The target is a glutaredoxin family protein from a Chloroflexota bacterium: MALQPHPGTLLLYRRTDCTLCDEARILVQAALEQRVLRGESAVSVREVDVASDAELERRFGASVPVLSIDGMELGLAVSGRQIQAFLDRALGRAV

Our starting binder is a nanobody of 123 residues: QVQLQESGGGLVQAGGSLRLTCALSERTDNLRILGWFRQPPGKEREFVASLNVRTGTTHYTDSVKGRFTISRDNAENTLYLQMNSLKTEDTAVYYCAAIGLVKSGEWVVALYWGQGTQVTVSS

Here is the predicted structure of the unmutated complex.
Amino acid sequence: MALQPHPGTLLLYRRTDCTLCDEARILVQAALEQRVLRGESAVSVREVDVASDAELERRFGASVPVLSIDGMELGLAVSGRQIQAFLDRALGRAV
Amino acid sequence: QVQLQESGGGLVQAGGSLRLTCALSERTDNLRILGWFRQPPGKEREFVASLNVRTGTTHYTDSVKGRFTISRDNAENTLYLQMNSLKTEDTAVYYCAAIGLVKSGEWVVALYWGQGTQVTVSS
């Protein structure tokens, strides 16, 4: 039985050698695992190094790690609670 | 894609024991979370037990704590549910499940299900 993925991609804007960004990845993974366990759709995640693009550096550089999907953003995504709330708002939550 | 197949279900008297087996198409070390769910007659599928592969941490729904044990054998690509002191309310179709991380440039948390095995506990 296969999951139907969410049509958008969750972007994690980050830097190389960023401890907070590595922690954010772990927290996002855990949050998504809990969501799929309760029946929510899977979502693809792409990690983007802000140093790869001057525009991304200017926009997000001071705020990494940043989560972004479907026009919504969460800067300084360093709390499991903040990340869970963001995903619930952006992706919806089953009751 | 991970394939899962349950076996070991059947008819058992209350107080008895059964061990469910879930054969996976790959090593359990390749997954992130392994679990068992059940669907009692006329009810929705409900959580029974889970095992975090990296940490070994287990969780159980309250109604099975102390009676059921989730375990795995990585060398045999197998997940188990040992069910002791069975009660009539444990009657259900039991499903194994696995959560993996599929990575190909992007990554996604994927949930895979088995086909289910019937457990019937008679009084």

The site has two parts. A target helix presents polar Gln29 and acidic Glu33 beside hydrophobic Leu32, Val36 and Leu37, while a neighbouring loop and strand run from Ala42 to Glu47. The nanobody meets the helix mainly with CDR1 and CDR3, and CDR3 also lies along the strand. Numbering is sequential along each chain and follows no antibody scheme.

Nothing here has been measured at the bench: structures and effects on binding are all computed. Each trial makes replacements in the best binder so far, which we call the template.

We begin with R32Y and L111Y. Binder Arg32 hydrogen-bonds to target Gln29 and forms a salt bridge with Glu33, while binder Leu111 rests on target Val36. The variant is predicted to bind far worse, and no reliable pose emerges. Losing the salt bridge is a plausible cause, though the bulkier ring at 111 may contribute.

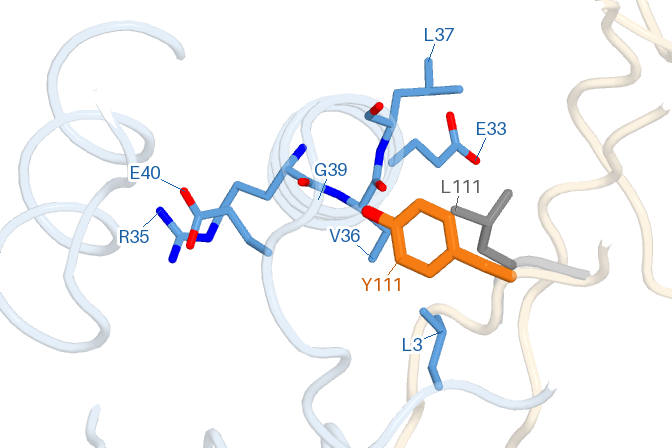
L111Y is laid onto the template's pose near target Val36 and Leu37, with the old side chain gray, the new one orange and target residues blue. The close-ups each come from a single predicted structure, whose polar contacts are dashed; a bond that most other predictions lack is treated as absent in the text.

Trial 2 makes one replacement, G105P, at a CDR3 glycine with no lasting target contact. Predicted affinity is higher, and this becomes the template. The proline also stays clear of the target, but binder Glu106 now reaches target Ser44 and Val45, while binder Trp113 leaves target Met1. Proline restricts the backbone, so it may hold the loop in a shape that suits the strand.

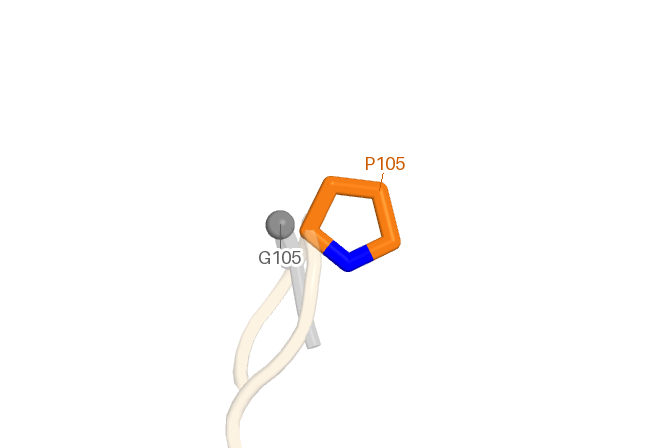
G105P is shown with no target residue close enough to draw.

Trial 3 combines L101Y, W107I and V108I. Binder Leu101 touches target Gln29, and binder Val108 meets target Val43 and Ser44. Binder Trp107 lies against target Gln29, Leu32 and Val45, with a hydrogen bond to Glu47 and a backbone pairing with Val45. The modelled interaction gets much weaker, leaving no dependable pose. Isoleucine probably cannot span helix and strand as tryptophan does, but its effect is not isolated.

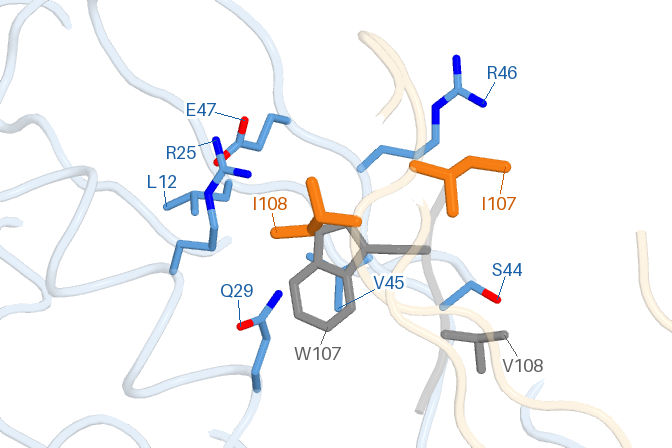
W107I and V108I appear beside target Gln29 and Ser44 through Glu47.

Next come I99W, V108T and V109N. The binder's Ile99 and Val109 together cover target Leu32, Glu33, Val36 and Leu37, and its Val108 sits on the target loop. This design underperforms badly in silico and cannot be placed with confidence. Tryptophan may crowd the helix, and the two polar side chains may be costly to bury.

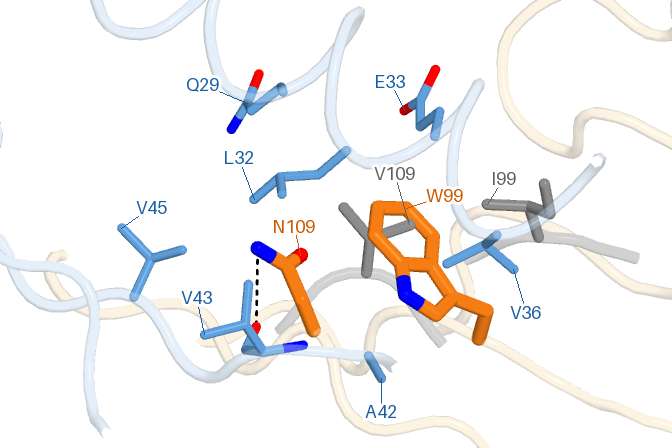
V109N and I99W are shown with target Leu32, Glu33 and Val36.

Trial 5 brings I33F, L101I and W107F. Binder Ile33 contacts target Glu33 and Leu37; the binder's Leu101 and Trp107 share target Gln29, with the tryptophan extending to the strand. Predicted affinity is far lower, and the pose is uncertain. Phenylalanine is smaller than tryptophan and has no side-chain hydrogen-bond donor, which could matter at 107, although any of the three replacements may be responsible.

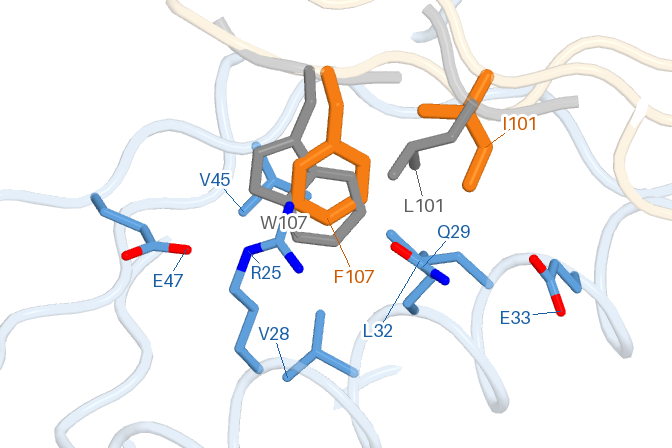
W107F and L101I appear among target Gln29, Leu32, Val45 and Glu47.

Trial 6 introduces N52R, I99V and K103S. Of the old binder residues, only Ile99 consistently touches the target, at Glu33, Val36 and Leu37. The variant outperforms the template in silico, so all three replacements are carried forward. Binder Arg52, in CDR2, adds a salt bridge to target Glu33, while Val99 keeps the isoleucine's partners and Ser103 makes no stable contact. The new charge pair is the likeliest explanation, though it is never tested alone.

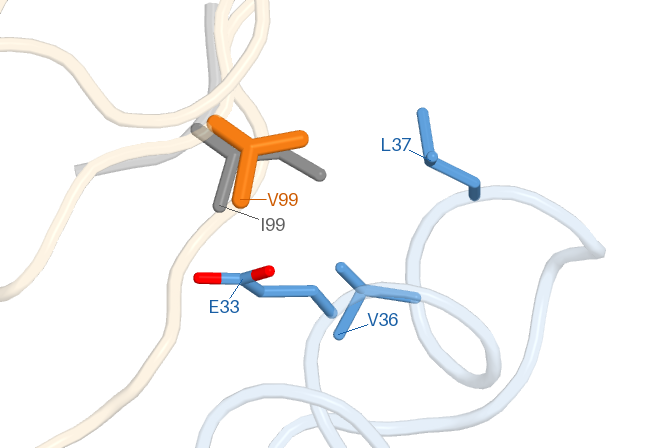
I99V is shown against target Glu33, Val36 and Leu37.

Now consider V99D, V109A and L111M. All three binder positions face the target helix: Val99 at Glu33, Val36 and Leu37, Val109 at Leu32 and Glu33, and Leu111 at Val36. Binding is predicted to be much worse, with no trustworthy pose. Aspartate would put negative charge beside target Glu33, and alanine would cover less of target Leu32; either could hurt.

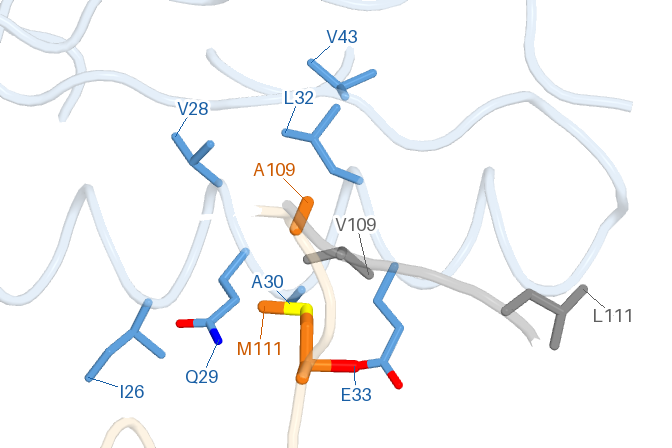
V109A and L111M are drawn with target Gln29, Leu32 and Glu33.

Trial 8 pairs I33F with L111P, replacing the binder isoleucine on target Glu33 and Leu37 and the leucine on target Val36. The modelled interaction gets weaker. Both new residues keep those partners, the proline adds target Leu3, and CDR3 gains hydrogen bonds to target Glu47. However, the binder's Arg32, Val99 and Glu106 each lose some packing, suggesting a rearrangement that costs more than it returns.

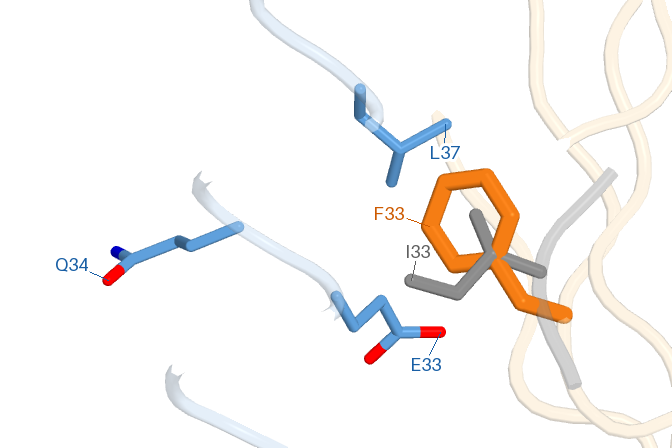
I33F appears beside target Glu33, Gln34 and Leu37.

In trial 9 we have I33V, E106M and L111Y. The binder's Ile33 and Leu111 sit on the helix, while its Glu106 lies along the strand and forms a salt bridge with target Arg46. In silico, the variant underperforms by a wide margin and finds no convincing pose. Methionine cannot keep that charge pair, and tyrosine at 111 is again a suspect.

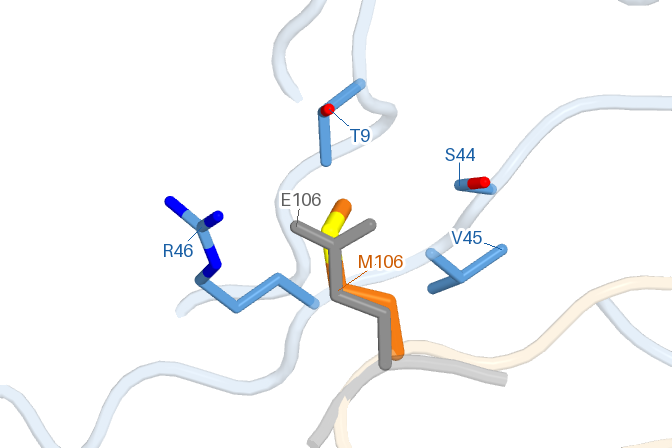
E106M is laid onto the template's pose near target Ser44, Val45 and Arg46.

Trial 10 alters CDR1 with R32D and I33M. Binder Arg32 bonds to target Gln29 and Glu33, and binder Ile33 touches target Glu33 and Leu37. Predicted affinity is much lower. The aspartate still hydrogen-bonds to target Gln29 but sits close to the like charge of Glu33, and the methionine keeps only target Leu37. Turning attraction into repulsion probably explains much of the loss.

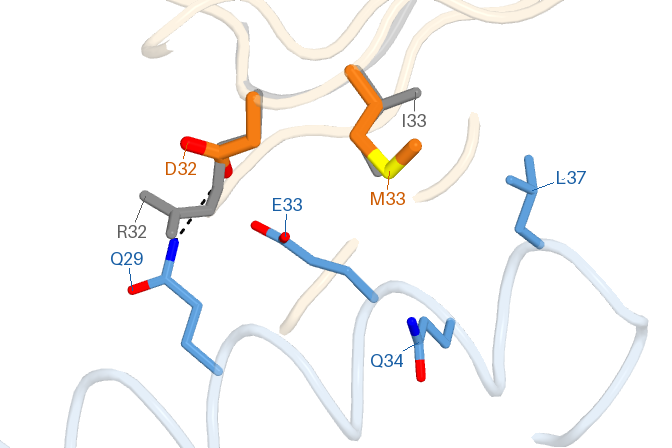
R32D and I33M are shown with target Gln29, Glu33 and Leu37.

Trial 11 combines I33L, V109K and L111I. Binder Val109 lies on target Leu32 and Glu33, while the other two positions cover target Glu33, Val36 and Leu37. This design is predicted to bind far worse, and its placement is unresolved. Lysine might seem a partner for Glu33, but it may end up buried against Leu32. The two milder replacements cannot be cleared of blame.

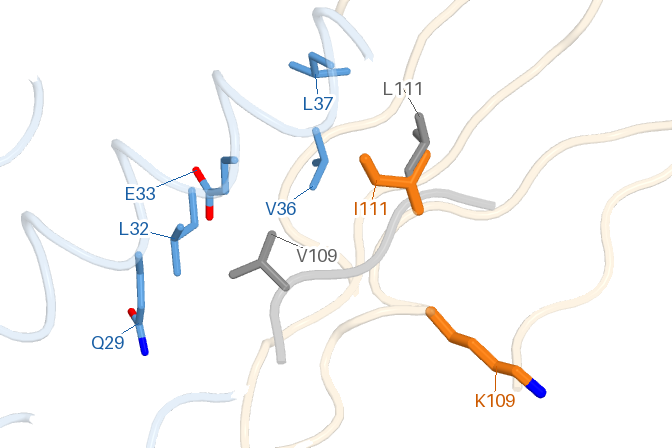
V109K and L111I are laid onto the template's pose by target Leu32, Glu33 and Val36.

Then come I33P, L101R and V109I. The binder's Ile33 and Val109 flank target Glu33, and its Leu101 only grazes target Gln29. The modelled interaction becomes far weaker. Proline keeps the old contacts, isoleucine adds target Gln29 and Val36, and the new arginine hardly reaches the target. Meanwhile, binder Arg32 loses both its hydrogen bond and its salt bridge, perhaps because the adjacent proline reshapes CDR1.

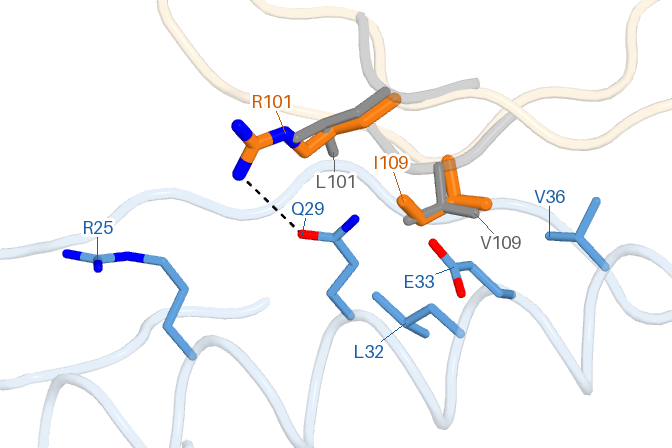
V109I and L101R appear with target Arg25, Gln29, Leu32 and Glu33.

Trial 13 makes E106L and V109Y, replacing the binder's partner for target Arg46 and its valine on target Leu32 and Glu33. The result greatly underperforms the template in silico. Leucine touches Arg46 without a salt bridge, while tyrosine spreads over the helix and hydrogen-bonds to Glu33. The ring may displace its neighbours, since binder Trp107 loses target Leu32 and binder Arg32 loses its hydrogen bond to target Gln29.

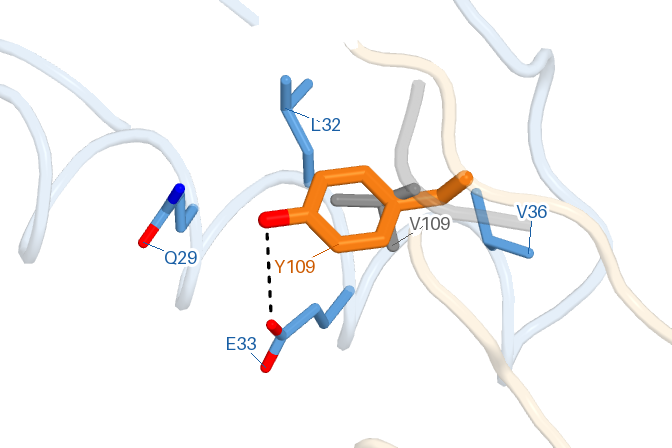
V109Y is shown against target Gln29, Leu32, Glu33 and Val36.

Trial 14 is V108E alone, at a binder valine that touches target Ser44. Predicted affinity is lower. The glutamate hydrogen-bonds to Ser44 and reaches target Ala42, and CDR3 gains some packing, but binder Arg32 loses its bond to target Gln29. That loss, or the cost of drawing a charge out of water, may outweigh the gains.

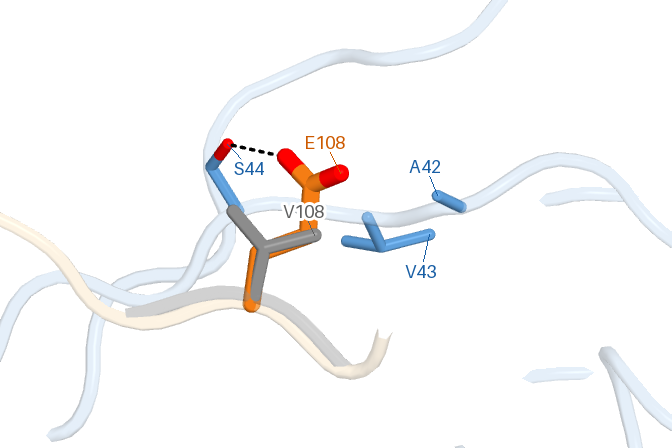
V108E appears beside target Ala42, Val43 and Ser44.

Trial 15 pairs R54S with L111A. Binder Arg54 has no persistent target contact, and binder Leu111 rests on target Val36. The modelled interaction gets stronger, and both replacements enter the template. Alanine still touches Val36, and binder Trp113 now meets target Leu37, although binder Arg32 loses packing against target Glu33. The smaller side chain may let the framework approach the helix; the serine makes no stable contact but could help indirectly.

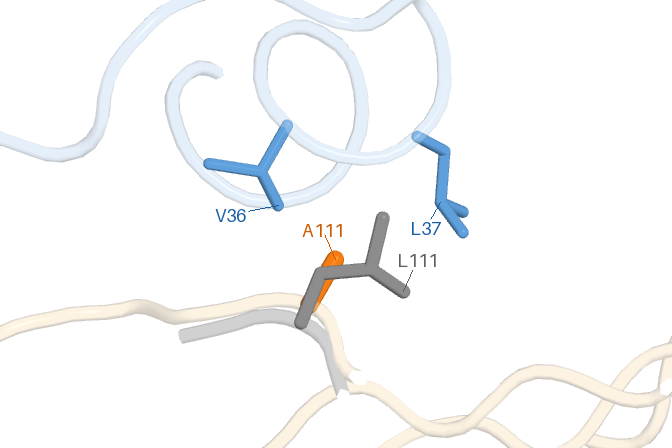
L111A is shown with target Val36 and Leu37.

Trial 16 introduces I33D and A110G. Binder Ile33 lies against target Glu33 and Leu37, and binder Ala110 just brushes target Val36. The variant is predicted to bind much worse, with no credible pose. Aspartate probably suits neither its acidic nor its hydrophobic neighbour, and glycine may loosen CDR3.

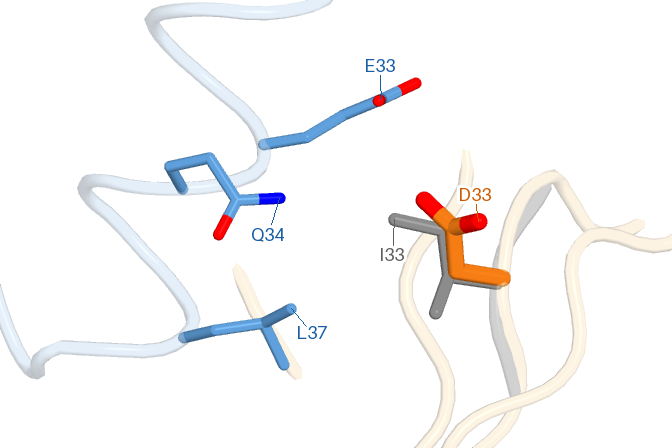
I33D is laid onto the template's pose near target Glu33, Gln34 and Leu37.

The best design is therefore that of trial 15, which carries N52R, R54S, I99V, K103S, G105P and L111A. It is predicted to bind far better than the start, with a confidently modelled interface.

Its sequence is: QVQLQESGGGLVQAGGSLRLTCALSERTDNLRILGWFRQPPGKEREFVASLRVSTGTTHYTDSVKGRFTISRDNAENTLYLQMNSLKTEDTAVYYCAAVGLVSSPEWVVAAYWGQGTQVTVSS

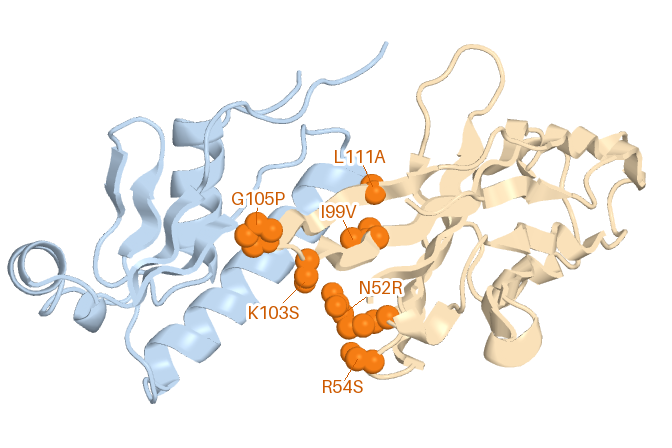
The whole complex shows the target in pale blue and the binder in pale orange, with side chains that differ from the start as orange spheres.

So what does this target want? The predictions favor positive charge around target Glu33, supplied by the binder's Arg32 and Arg52, with Arg32 also hydrogen-bonding to target Gln29. Along the strand, they favor an acid at binder position 106 opposite target Arg46, and a tryptophan at 107 that spans helix and strand. Proline at binder position 105 appears to support this arrangement.

Over target Leu32, Val36 and Leu37, they favor modest hydrophobic side chains: the binder's Ile33, Val99, Val109 and Ala111, backed by its framework Phe37 and Trp113. Against the target loop, valine is preferred to glutamate at binder position 108.

Because most replacements come in groups, the warnings are inferences. The predictions argue against acids near target Glu33, smaller residues at binder position 107, bulky or polar ones at 99 and 109, and tyrosine at 111. They also caution against new contacts that come at the expense of the bonds made by binder Arg32.